The nanobody covers a patch of its target made up of one face of a helix, a neighbouring strand and a loop, where exposed hydrophobic side chains lie among charged ones. The target is an unannotated protein from an Actinomycetes bacterium, possibly a single domain of it.

Target sequence: MQIRKLKNGAVVLDDSYNANPASMRAALETLLTFSGARRVAFCGLMAELAEPSEDHLAIALLAKQNQIELVAIETDLYGVRPINFSQARQVLAELSEGDLVLVKGSKVAGLVGLCEGL

Starting nanobody: QVQLVESGGGSVQAGGSLRLSCAASGQTFSIYLMGWFRQAPGKEREGVAALIVSSGRTYYADSVKGRFTVSLDNAKNTVYLQMNSLKPEDTALYYCAALDKNRSKYSGYGLDFYWGQGTQVTVSA

Predicted complex (target, then binder):
């Protein structure tokens, strides 16, 4: 997990090289330990799961229960309307000082570099 | 569309118990998750407990684990919240919530629940 600050002042927990349900839950819980105005999780596909739909839904539910806005990138398994990589970068660019961000997904989700140049 | 009606709220002393009920009506055949959220004065609405309809798997906020139990009567499309060992910090407006496969959002920000009108729970010291 890498911590970085975007030009707009948002703080990013970049954990984008891999994910499974346990590590995704742990990352969301880590996000909750930081003080901030707004918490946004950019979540990609978790690969190689026995119960993909239920496991992704459980993560989206955890986020909702804890006032974390979940942005699903290029997968509909979280039960929310997904956006693409370019749209996710636009959302990141619109954040402000005091906002907290998680970026996490499996290797095939391709989220490495999502924050580059932001 | 789905309508949710909560009941069972009220006032109780700390250490007491209450049981909330929420009946779903309307186009209920595609509901796949039901649960409970709460909102205390001056605070954001937070999750309390939820249940996935097909598996019966349950999820609880850490603050209520071991004290609250969510359950479902599938035949009646009714979710319950048994609240034991109540504390003053449990005082809130409690909302029933449901996810429906046919409901969608235009933004990618989080799950889009149907909501009830809420039932007040007040726990005195």

Residues are numbered sequentially along each chain, not by an antibody scheme. All structures and binding outcomes here are computational estimates, and none has been measured.

At the outset, the binder's CDR1 and CDR2 lie along the target helix, from Glu54 to Leu61, and its framework meets target Lys64, Gln65 and Gln67. CDR3 reaches across to the strand at target Leu70 and Val71 and the loop from Gly79 to Ile83. This design is the current lead as the trials begin.

Trial 1 combines Y32I and L111Q. Binder Tyr32, in CDR1, rests on target Leu57, while Leu111, in CDR3, nestles among target Leu57, Ala60, Leu61, Gly79 and Val80 and hydrogen-bonds through its backbone to Lys64. Predicted affinity decreases sharply, and no reliable pose emerges. A polar amide is probably costly in that hydrophobic pocket, though losing the tyrosine may contribute.

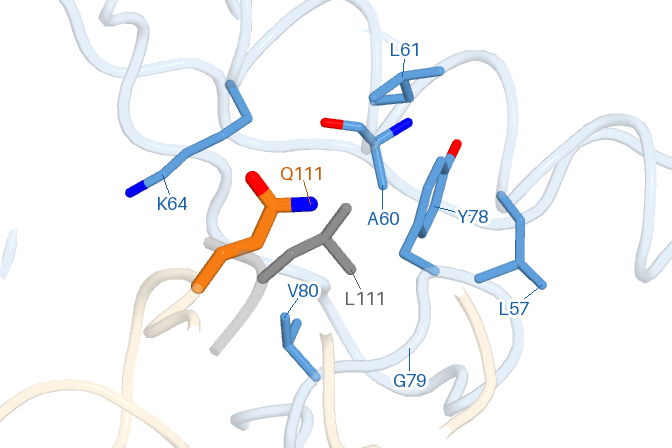
L111Q is shown among target Leu57, Ala60, Leu61 and Val80, with the old side chain gray, the new one orange and target residues blue. In every panel, a dashed line is a polar contact in that particular model; a bond that most other predictions lack is treated as absent in the text.

Trial 2 pairs A50L with G108A. Ala50, in CDR2, sits against target Leu61, and Gly108, in CDR3, has no consistent contact. The variant is expected to be a much weaker binder. Its placement is uncertain; leucine may be too large for the space beside Leu61, but this pair alone cannot assign the blame.

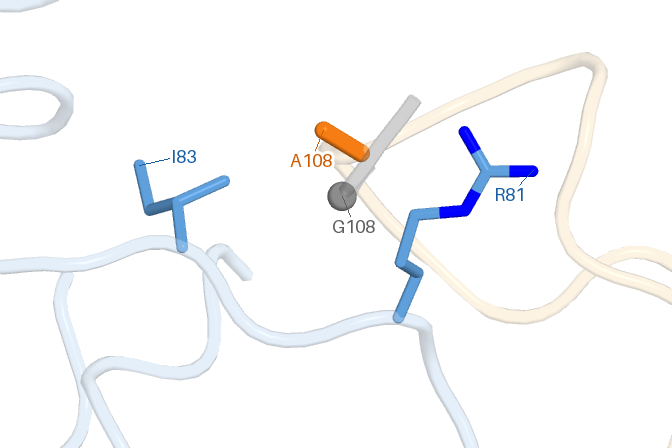
G108A is shown with target Arg81 and Ile83.

Trial 3 makes L111V alone, changing the leucine that sits between the target's helix and loop. Predicted binding is far weaker, with no dependable pose. Valine is hydrophobic too, but shorter and branched next to the backbone, so the pocket seems to need leucine's reach and shape as well as its nonpolar character.

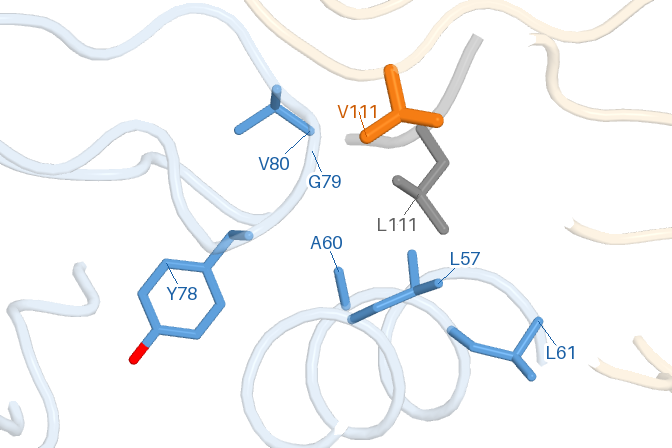
L111V is laid onto the earlier design's pose, among target Leu57, Ala60, Leu61 and Val80.

Trial 4 takes G108A by itself, adding a methyl group where the glycine has no regular partner. Predicted affinity increases, and this becomes the current lead. Ala108 grazes target Leu70, Val71, Arg81 and Ile83, and binder Ser107 gains a main-chain hydrogen bond with the backbone of Arg81. Alanine may steady CDR3 by restricting its flexibility. The result also points to A50L as the problem in trial 2.

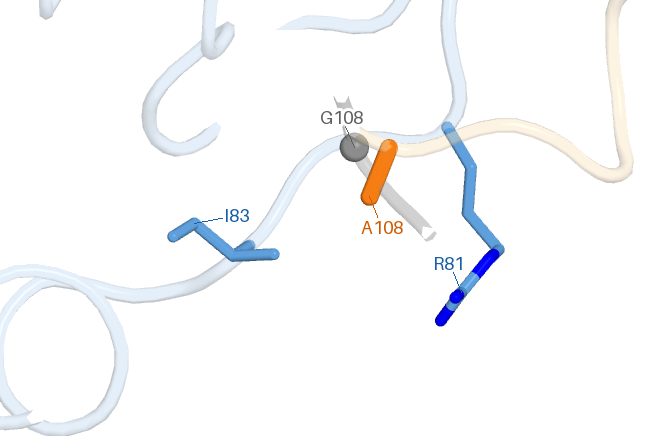
G108A is shown beside target Arg81 and Ile83.

Trial 5 introduces S55W and S107H. Ser55, in CDR2, hydrogen-bonds to target Glu54, and Ser107 makes the backbone bond to Arg81. Predicted binding is much weaker, and the complex cannot be modelled with confidence. Either ring could crowd a site that accommodates serine, and their effects cannot be separated.

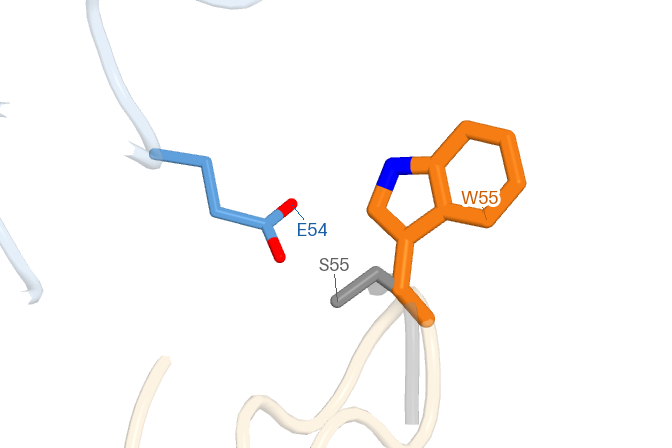
S55W is laid onto the earlier design's pose, near target Glu54.

Trial 6 makes two CDR3 substitutions, S104T and Y109F. Ser104 only brushes target Gly79, Val80 and Arg81, while Tyr109 lies against Val71 and Val91. The variant is expected to be a stronger binder, and both substitutions are carried forward. Thr104 now presses on Gly79 and forms a backbone hydrogen bond with Arg81, and Phe109 keeps both valines. Threonine may settle the loop, or the valines may prefer a ring without a hydroxyl; neither substitution can claim the gain alone.

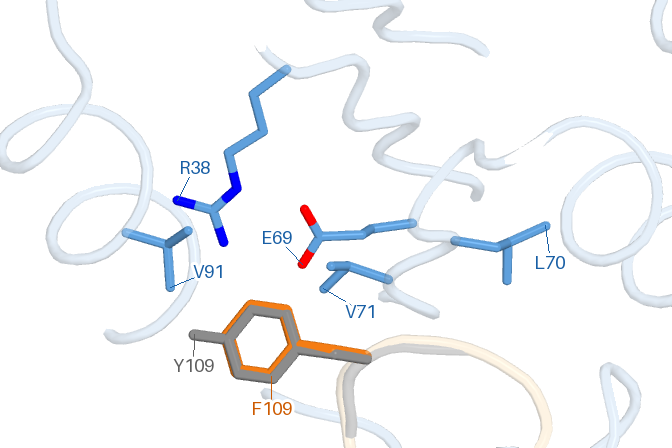
Y109F is shown with target Glu69, Val71 and Val91.

Trial 7 changes CDR2 with S55D and R57H. Binder Ser55 hydrogen-bonds to target Glu54, and binder Arg57 leans on that glutamate and forms a salt bridge with it. Predicted affinity falls steeply, leaving no trustworthy pose. Electrostatics is the likely cause: the pair adds a negative charge and removes a positive one beside the target's acidic Glu54 and Asp55.

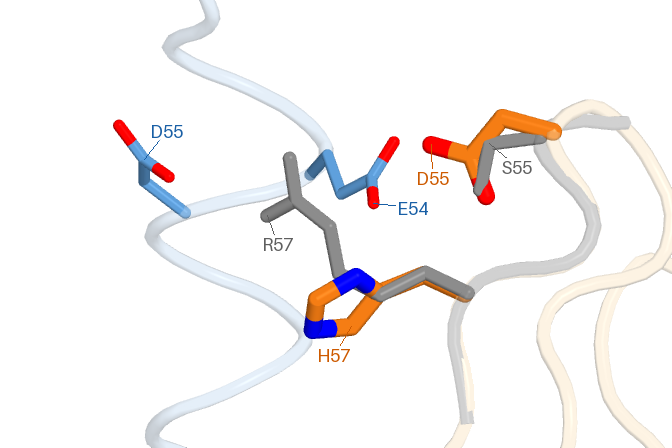
R57H and S55D are laid onto the earlier design's pose, beside target Glu54 and Asp55.

Trial 8 tests Y59I, at the CDR2 tyrosine covering target Ala58 and Leu61. Predicted binding is weaker. Ile59 touches the same residues and binder Ser54 gains a hydrogen bond to target Glu54, but binder Arg57 loses its packing and salt bridge there. The broad ring may help hold CDR2 in position along the helix.

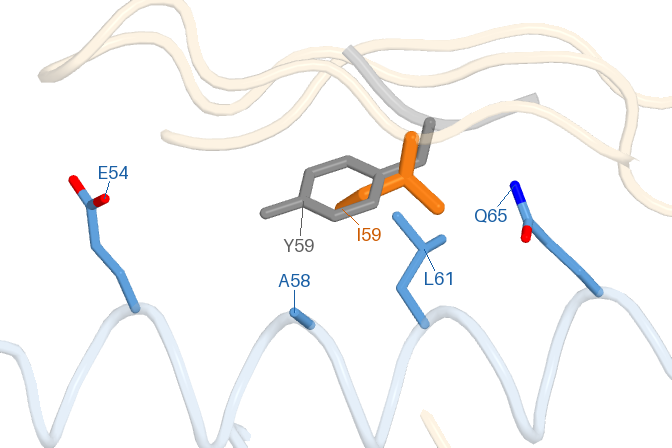
Y59I is shown with target Glu54, Ala58 and Leu61.

Trial 9 combines L99D and A108G, both in CDR3. Leu99 lightly touches target Leu57, and Ala108 skims the strand and loop. The result is expected to be a far weaker binder. Asp99 finds no lasting partner, and Gly108 retains only a faint contact with Arg81. Restoring glycine presumably undoes the gain of trial 4, and a charge near the hydrophobic patch may add to the cost.

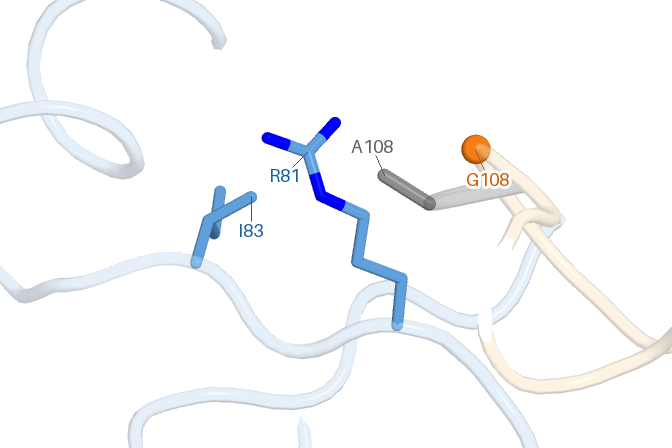
A108G is shown with target Arg81 and Ile83.

Trial 10 brings together I52K and F109Y. Ile52, in CDR2, lies on target Glu54 and Leu57, and Phe109 on Val71 and Val91. Predicted affinity decreases greatly, and no convincing pose is found. Since earlier designs dock well with Tyr109, lysine is the likelier cause. Its charge might suit Glu54, but it would poorly replace isoleucine against Leu57.

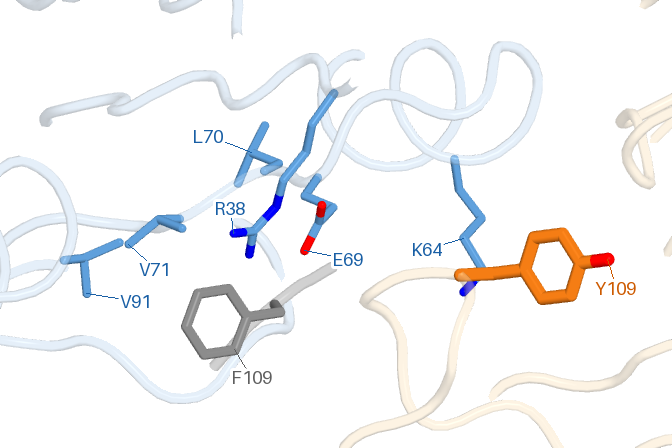
F109Y is laid onto the earlier design's pose, near target Glu69, Val71 and Val91.

Trial 11 makes S55R and Y59H, replacing the serine bonded to target Glu54 and the tyrosine over Ala58 and Leu61. Predicted binding is weaker than for the current lead. Arg55 forms salt bridges with target Glu51 and Glu54, binder Ser54 hydrogen-bonds to Glu54, and His59 keeps the tyrosine's partners, but binder Thr104 loses its hold on Gly79 and Arg81. Exposed salt bridges often gain little over contact with water, and perhaps cannot offset a smaller, more polar ring at 59.

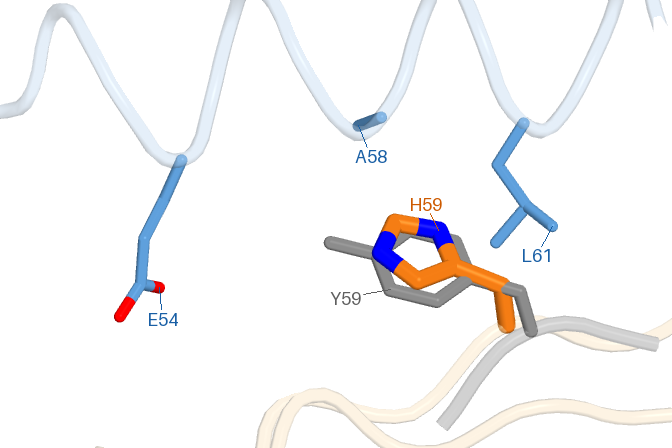
Y59H is shown with target Glu54, Ala58 and Leu61.

Trial 12 alters CDR3 with Y106P and S107D. Tyr106 has only a glancing contact with target Arg81, to which Ser107 bonds backbone to backbone. Predicted affinity drops heavily, and the binding mode is unresolved. Although aspartate could in principle pair with Arg81, either it or the conformationally restricted proline may distort this turn.

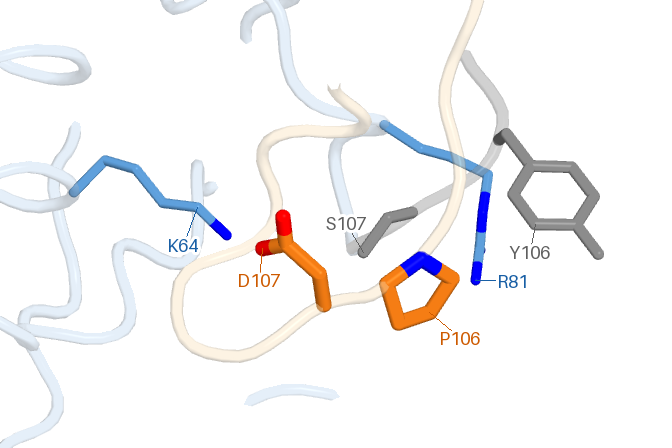
S107D and Y106P are laid onto the earlier design's pose, near target Lys64 and Arg81.

Trial 13 tries L99Y, at the leucine just within reach of target Leu57. Predicted binding is essentially unchanged, so the current lead keeps Leu99. Tyr99 sits against Leu57 and Gly79 and hydrogen-bonds to the latter's backbone. There is evidently room for a ring, but the contacts do not explain why it brings no benefit.

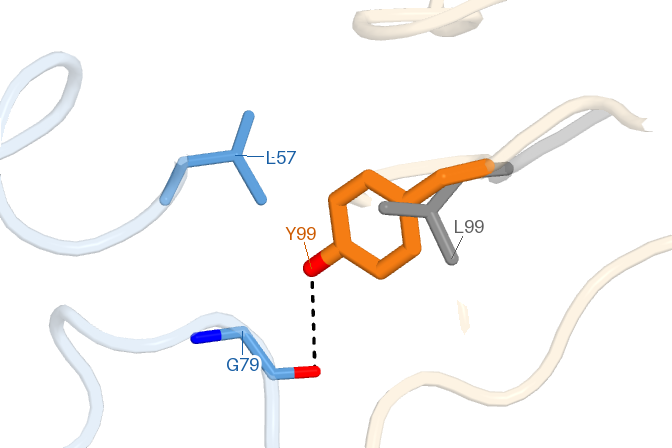
L99Y is shown with target Leu57 and Gly79.

Trial 14 pairs S30G with A108I. Ser30, in CDR1, has no stable contact, and Ala108 lightly meets target Leu70, Val71, Arg81 and Ile83. Predicted affinity increases, and the pair enters the current lead. Gly30 stays clear of the target, whereas Ile108 settles against Ile83. Binder Lys105, Phe109 and Leu111 gain packing with target Gly79, Glu69 and Val80, respectively, while Thr104 loses its Gly79 contact and both it and Ser107 lose their backbone bonds to Arg81. Hydrophobic packing plausibly outweighs those losses, though S30G may contribute indirectly.

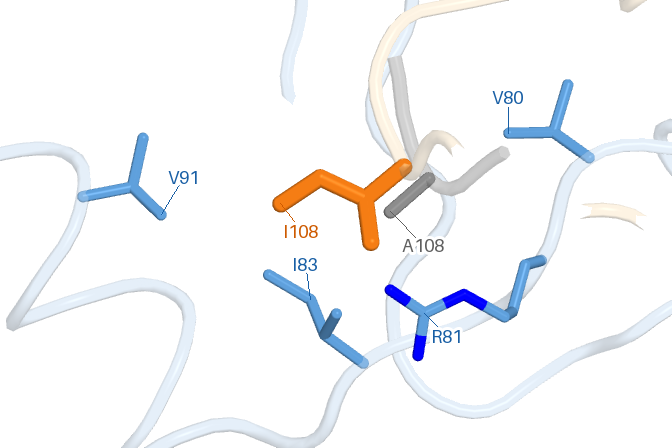
A108I is shown with target Val80, Arg81, Ile83 and Val91.

Trial 15 makes I108Q, at the isoleucine resting on target Ile83. This variant is expected to be a weaker binder. Gln108 still touches Ile83 and hydrogen-bonds to Arg81, and binder Ser107 regains its backbone bond, but binder Lys105 comes away from target Gly79. A nonpolar partner for Ile83 appears to be worth more than the added hydrogen bonds.

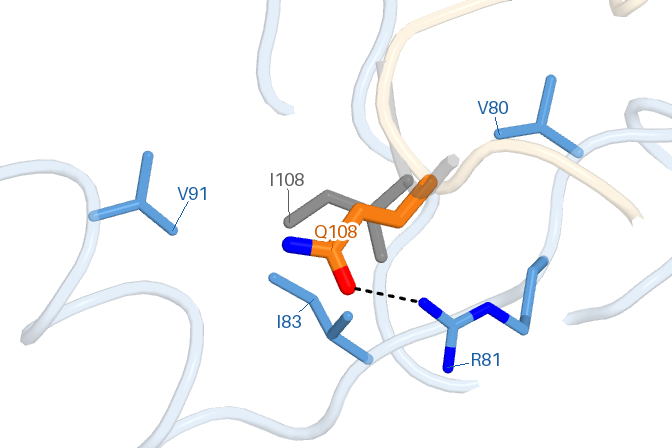
I108Q is shown with target Val80, Arg81, Ile83 and Val91.

The best design overall is that of trial 14, which differs from the start by S30G, S104T, G108I and Y109F. Its interface is modelled with confidence, and its predicted binding is much stronger than the starting nanobody's.

Final sequence: QVQLVESGGGSVQAGGSLRLSCAASGQTFGIYLMGWFRQAPGKEREGVAALIVSSGRTYYADSVKGRFTVSLDNAKNTVYLQMNSLKPEDTALYYCAALDKNRTKYSIFGLDFYWGQGTQVTVSA

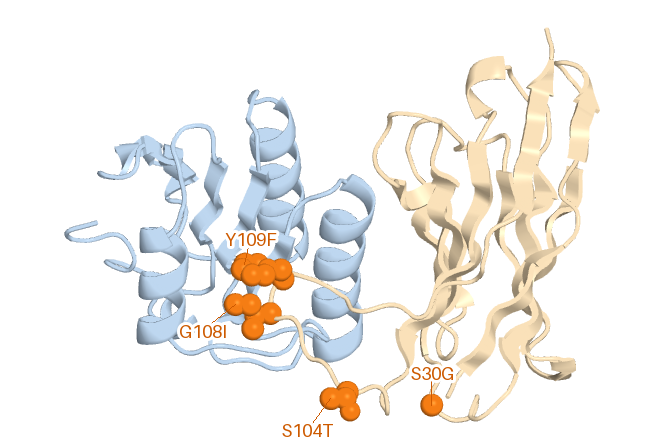
The final complex is shown with the target pale blue, the binder pale orange and the side chains that differ from the start as orange spheres.

For this target, the predictions favor well-fitted hydrophobic side chains in CDR3: leucine at binder position 111 between the helix and loop, isoleucine at 108 against target Ile83, and an aromatic ring at 109, phenylalanine in the best design, over Val71 and Val91. Along the helix, they favor keeping the binder's small Ala50, nonpolar Ile52 and broad Tyr59, with its Ser55 and Arg57 facing target Glu54. They weigh against shortening Leu111 and against glycine or glutamine at 108. Paired substitutions suggest, less firmly, avoiding polar groups at 52, 99 and 111 that would meet the hydrophobic patch, negative charge near Glu54, and disruption of the turn at 106 and 107. On this surface, extra hydrogen bonds and salt bridges do not by themselves raise predicted affinity, and close nonpolar fit is the better guide.